# Designing a minibinder against a hemerythrin-like protein

The target is a hemerythrin-like domain-containing protein from a Bacteroidales bacterium.

Target sequence: MPENYRHTNISIIDESHDKLSEIQKHVNNLKEKGAGKNDLADIFFALSYFFENHLIKEELYLKSKGYPNFDNHKISHFEFIKGIERLMDNYESNVNNTLKDLDMFIGEWLHSHSSNYNRDMVDYLNQKK

Starting binder: PPPSPPSPELEEALQKAYDPFMDRLKKAAKKIFEQAPGVNPGELVKLLIKLFFKFYEQYQKELEEIEEEFENQ

Structure prediction before any mutation:
């Protein structure tokens, strides 16, 4: 959950986490209040925009700093957008189930991405100072 | 052994490739939005993701070419 995230003090990384956590909060609000298919389409658009504007910027930043595990980081970002595409396949006929699965997916991805990649990345980037 | 960090010149060249890539993507996405009256919103998002990967592949090749250019220096 959001309170377990430890900020890296690398602004582009922390901004990406905060933005995705904000989107997840909106998903949870829709789960509680009810949603139509257009609400879910808006969430998918926000997630694709997040991928293009935050996660790809992270990739460029890491590549420009010579981060050795860059390819593994890219795989995690690729898995994010492919997971979003899978959740989009039948969302109109299963809005409530898709919201539940989307919330679970975002939470699991954030946890895995932070746990598996951020420590190594932060250590590398800090020694570059 | 880990690769050496990029020189400041290589770092700048890599970062300069990002804005043209995003500009191409945004222009193509705008055209899809303008030409898609009555298209289901979710299908529009799927088209935007597909479009992204098309331009992203070209962008990745551009980054590789930049790196190769500096390696040959």

All structures and binding outcomes here are computed, not measured.

## Mutant 1

Binder E11, in helix 1, touches target S64 and forms a salt bridge with K65. How would E to K at position 11 change engagement with the target?

Prediction: It weakens engagement, so the starting binder remains the working design. The lysine touches only target S64, probably because its positive charge cannot pair with K65.

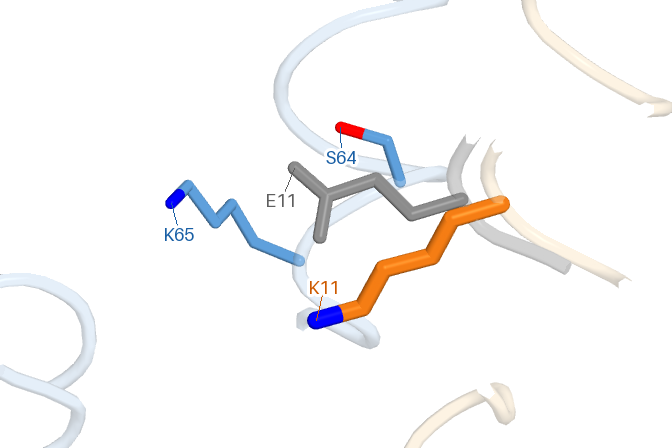
E to K at position 11, with the old side chain gray, the new one orange, and target S64 and K65 blue. Throughout, dashed lines are the polar contacts of just the one model drawn; the text goes by what most predictions agree on, which may be fewer bonds.

## Mutant 2

Binder A29 and I32, in helix 1, make no lasting target contact. Would a mutant with A to R at position 29 and I to Y at position 32 be preferred over the working design?

Prediction: Yes, it binds better, and both substitutions carry forward. R29 hydrogen-bonds to target S48, rests against Y49 and pairs with E52, while binder Y32 finds no steady partner. Arginine's reach and charge plausibly explain the gain, though neither substitution is tested alone.

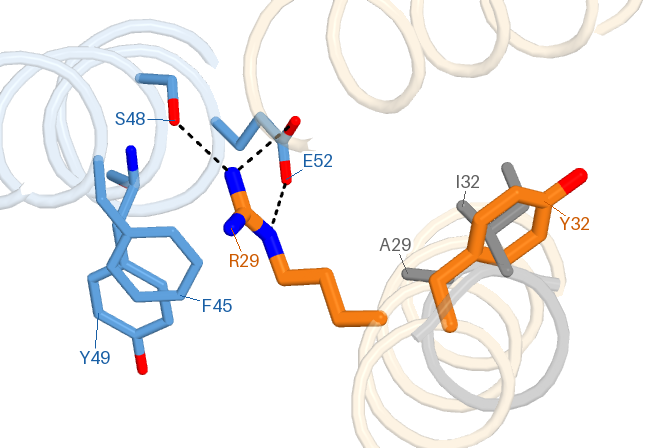
A to R at position 29 and I to Y at position 32, with target F45, S48, Y49 and E52.

## Mutant 3

Binder L14, in helix 1, lies against target K63. Should we expect L to E at position 14 to boost binding?

Prediction: No, expect little change, so L14 stays. Glutamate adds a salt bridge to target K63, but the cost of shedding water may offset that attraction.

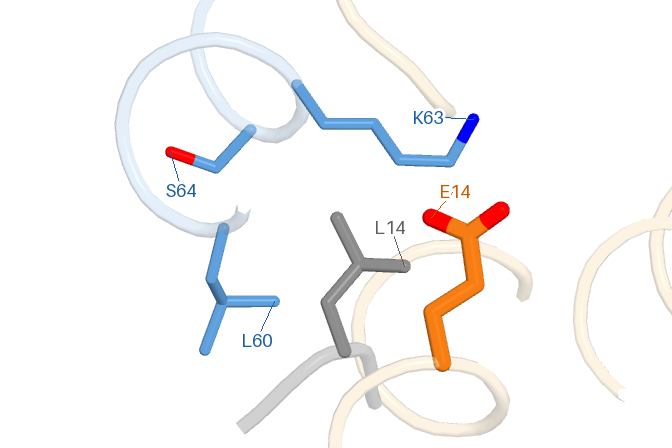
L to E at position 14, with target L60, K63 and S64.

## Mutant 4

Binder Y56, in helix 2, touches target I56 and hydrogen-bonds to E59. How does Y to P at position 56 stack up against the working design?

Prediction: Far behind it, so Y56 stays. The mutant cannot be placed reliably on the target. Proline lacks tyrosine's aromatic ring and hydroxyl, and probably disrupts the helix too.

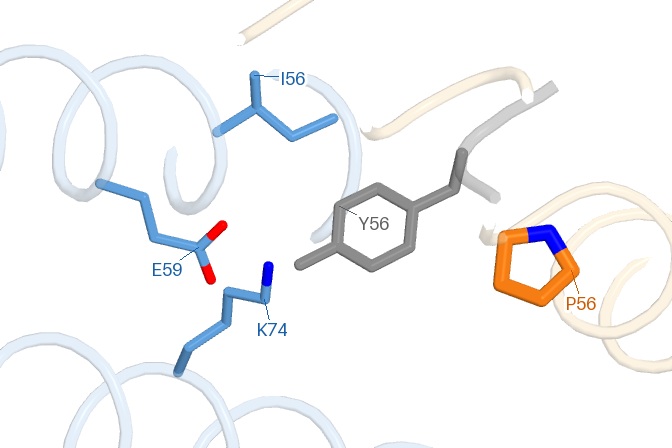
Y to P at position 56, with target I56, E59 and K74.

## Mutant 5

Binder F52, in helix 2, sits against target F51, E52 and I56. How would F to L at position 52 change engagement?

Prediction: It leaves engagement about the same, and the substitution is not kept. Leucine meets target S48 and F51, while binder F21 picks up target I56. A smaller hydrophobic side chain seems adequate.

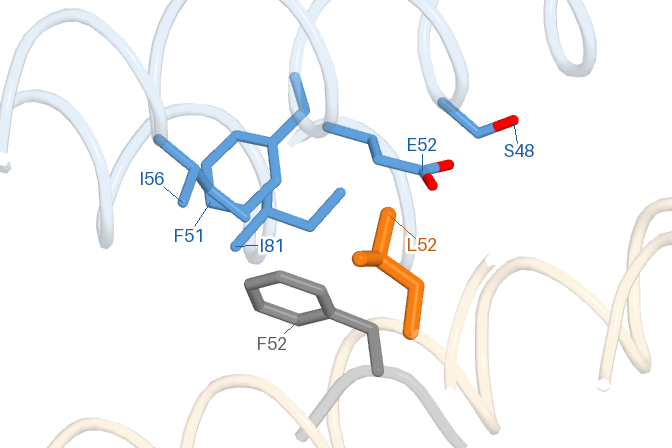
F to L at position 52, with target S48, F51, E52 and I56.

## Mutant 6

Would F to H at position 52, changing the ring that touches target F51, E52 and I56, be preferred?

Prediction: No, the working design binds better and stays. Histidine touches target F51 and hydrogen-bonds to E52, but loses I56. Since leucine also loses that contact without penalty, histidine's polarity is the likelier problem.

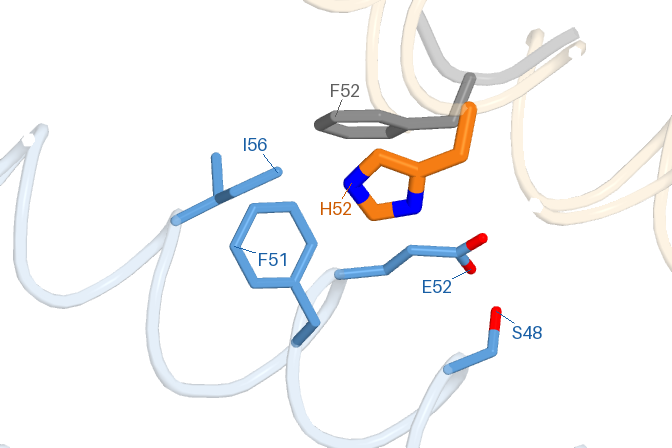
F to H at position 52, with target S48, F51, E52 and I56.

## Mutant 7

In helix 1, binder M22 touches target N53, and binder R29 engages target S48, Y49 and E52. Should we expect M to Y at position 22 with R to M at position 29 to boost binding?

Prediction: No, expect a steep decline, so neither is kept. No dependable bound arrangement emerges. Methionine cannot reproduce arginine's polar bonds, but the bulky tyrosine could also be responsible.

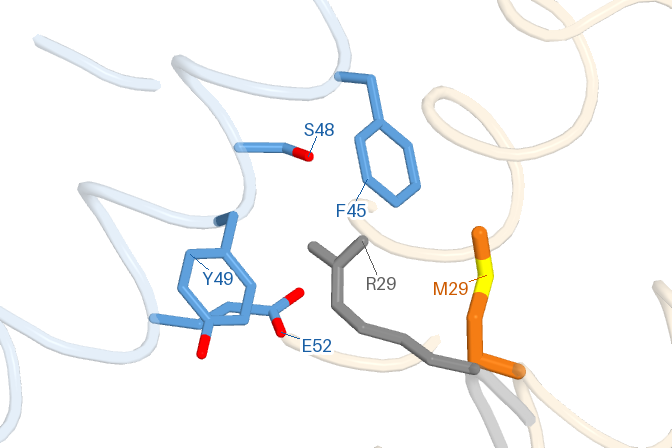
R to M at position 29, laid onto the earlier design's pose, with target F45, S48, Y49 and E52.

## Mutant 8

Binder Q60, in helix 2, hydrogen-bonds to target K74. How does Q to H at position 60 stack up against the working design?

Prediction: Ahead of it, so H60 carries forward. Histidine hydrogen-bonds to target E59 and nestles against K74 and F78. A ring with polar atoms seems suited to this partly charged, partly aromatic patch.

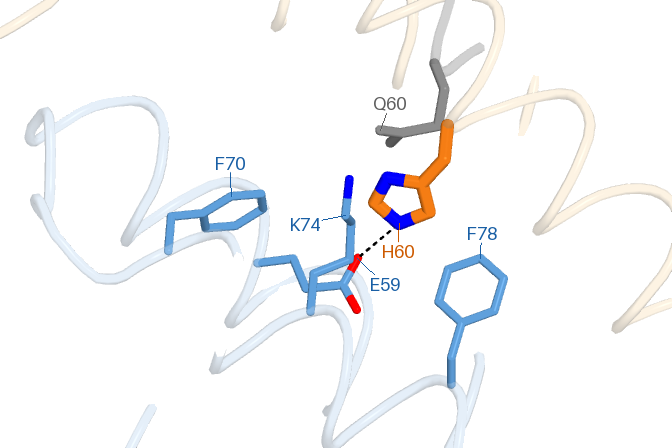
Q to H at position 60, with target E59, F70, K74 and F78.

## Mutant 9

Binder V45, in helix 2, contacts target F44 and F45. How would V to L at position 45 change engagement?

Prediction: It weakens engagement, so V45 stays. Leucine also reaches target A41 and M88, but binder R29 loses its hydrogen bond to target S48, and binder K46 its salt bridge to target E92. The extra bulk may shift how the binder sits.

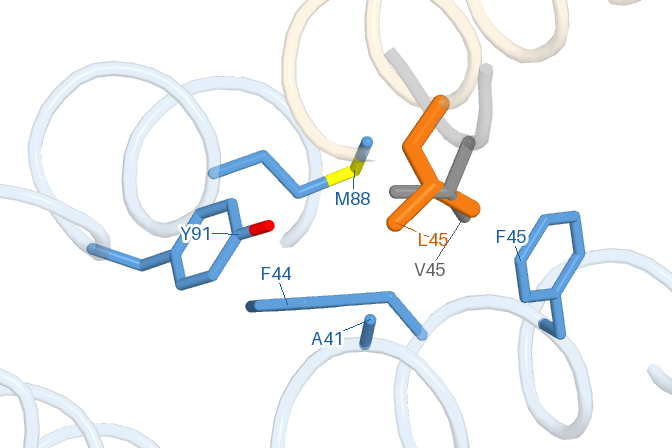
V to L at position 45, with target A41, F44, F45 and M88.

## Mutant 10

Binder E64, in helix 2, forms a salt bridge with target K74. Would E to D at position 64 be preferred?

Prediction: No, the working design binds better and keeps E64. Aspartate only grazes target K74. It has the same charge but is one carbon shorter, apparently too short to hold the bridge.

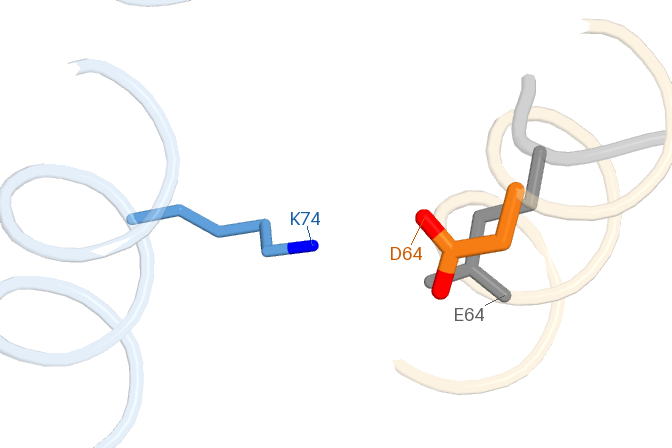
E to D at position 64, with target K74.

## Mutant 11

In the working design, binder L14 now just brushes target K63. Should we expect L to Y at position 14 to boost binding?

Prediction: Yes, a boost is likely, and Y14 carries forward. Tyrosine settles against target K63. Its broad ring may cover the lysine's hydrocarbon stem better than leucine or glutamate can.

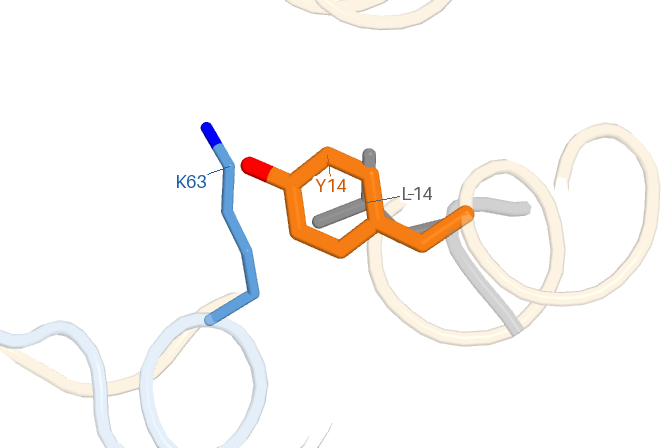
L to Y at position 14, with target K63.

## Mutant 12

In helix 2, binder G42 skims target A41, Y91 and E92, and binder L63 touches target K63. How does G to K at position 42 with L to M at position 63 compare with the working design?

Prediction: It falls behind, so neither is kept. K42 leans on target Y91 and E92, and methionine preserves the contact with target K63. Binder K46 loses its hold on Y91 and E92, suggesting competition between the binder's lysines, though either substitution could contribute.

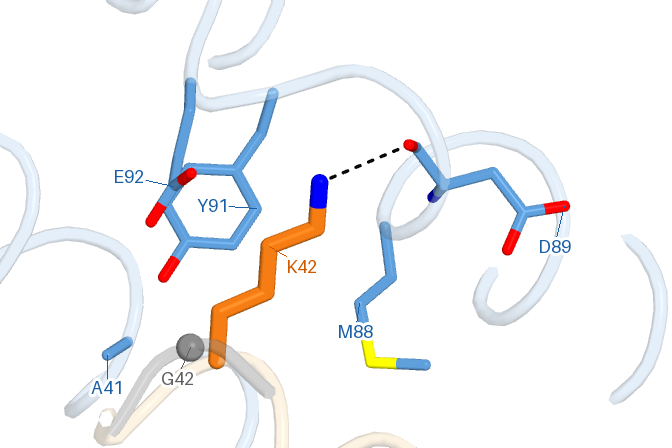
G to K at position 42, with target A41, Y91 and E92.

## Mutant 13

Binder P1, in the opening loop, has no steady partner, while I49, in helix 2, touches target F44, S48 and M88. How would P to N at position 1 with I to F at position 49 change engagement?

Prediction: Engagement is essentially unchanged, and neither is kept. N1 stays free, while F49 adds target F51, I84 and E85. Binder K50 loses its salt bridges to target E85 and D89, which may cancel the added packing.

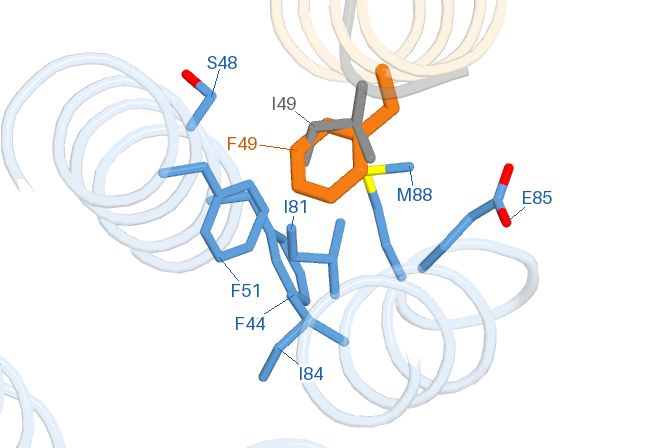
I to F at position 49, with target F44, S48, F51, I84, E85 and M88.

## Mutant 14

Binder F52 now touches target I81 as well as F51, E52 and I56. Would F to L at position 52 be preferred in this setting?

Prediction: No, neither binds clearly better, so F52 stays. Leucine contacts target S48, F51 and I81, again suggesting that hydrophobic character matters more here than a ring.

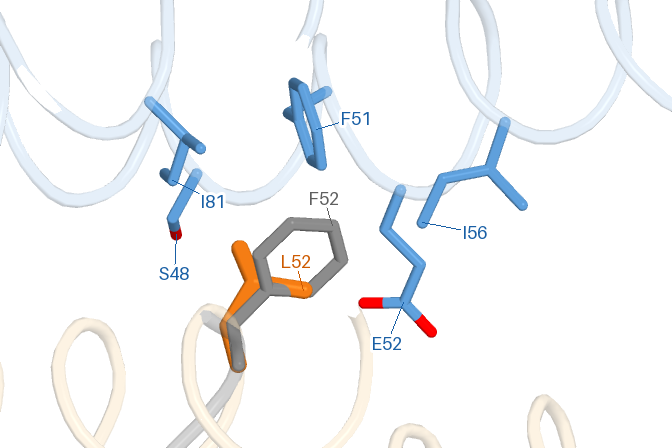
F to L at position 52, with target S48, F51, E52, I56 and I81.

## Mutant 15

Binder L25, in helix 1, rests against target E52. Should we expect L to I at position 25 to boost binding?

Prediction: No, expect much the same binding, so L25 stays. Isoleucine keeps the contact with target E52, which seems indifferent to where the side chain branches.

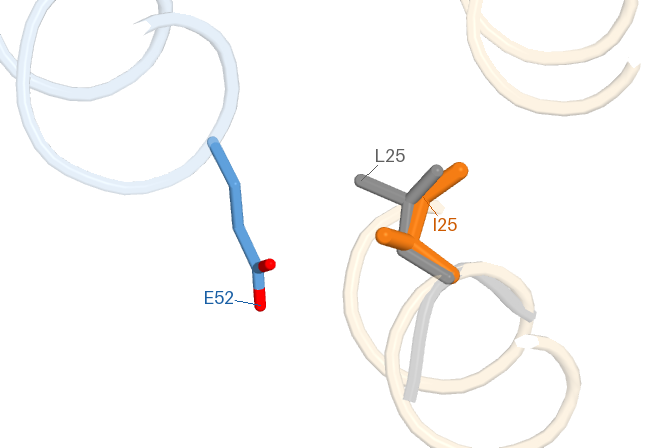
L to I at position 25, with target E52.

## Mutant 16

Binder M22 now touches target E52 and I56, while binder R29 still engages target S48, Y49 and E52. How does M to F at position 22 with R to W at position 29 stack up against the working design?

Prediction: Far behind it, so neither is kept. F22 touches target K57 instead. W29 contacts target F45, S48 and Y49 and hydrogen-bonds to E52, but cannot form a salt bridge. As in mutant 7, the cause could be losing arginine, adding a ring at position 22, or both.

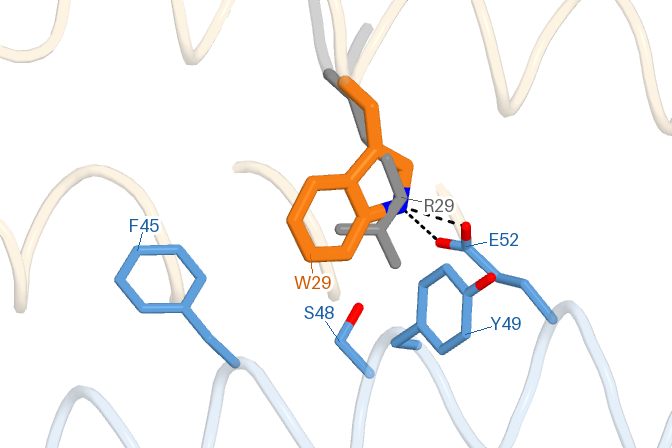
R to W at position 29, with target F45, S48, Y49 and E52.

## Mutant 17

Binder Y56 now lies among target I56, F78 and I81 and hydrogen-bonds to E59. How would Y to E at position 56 change engagement?

Prediction: It greatly weakens engagement, so Y56 stays. Glutamate gives up the ring's contacts and brings a negative charge near target E59. Lost packing, which proline would also cause, is probably compounded by repulsion.

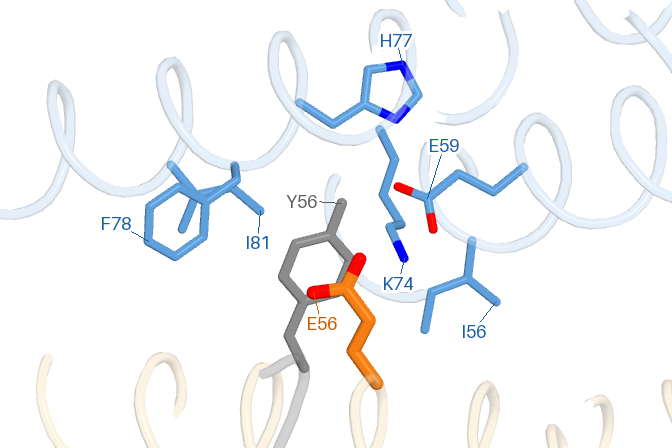
Y to E at position 56, with target I56, E59, F78 and I81.

## The final design

The best design is mutant 11, predicted to bind far better than the start. It carries L to Y at position 14, A to R at position 29, I to Y at position 32 and Q to H at position 60.

Final binder: PPPSPPSPELEEAYQKAYDPFMDRLKKARKKYFEQAPGVNPGELVKLLIKLFFKFYEQYHKELEEIEEEFENQ

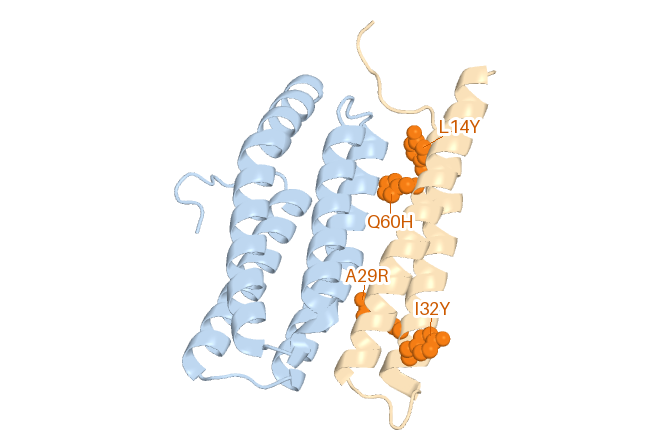
The final complex, with the target pale blue, the binder pale orange, and side chains that differ from the start as orange spheres.

## What this target wants

The predictions favor a hydrophobic face on binder helix 2: compact valine at position 45 against target F44 and F45, isoleucine or phenylalanine at 49, and phenylalanine or leucine at 52. Further along, they favor rings that both pack and hydrogen-bond, with binder Y56 and H60 each meeting target F78 and E59.

Around that face, they favor long, complementary charges: binder R29 for target E52, binder E64 for target K74, and glutamate over lysine at position 11 near target K65. Tyrosine at position 14 suits target K63.

They disfavor proline or glutamate at binder position 56, histidine at 52, leucine at 45, a shorter acid at 64, lysine at 42 combined with methionine at 63, and replacing R29 while making position 22 aromatic. Added contacts alone do not ensure better predicted binding, especially when existing polar bonds are lost.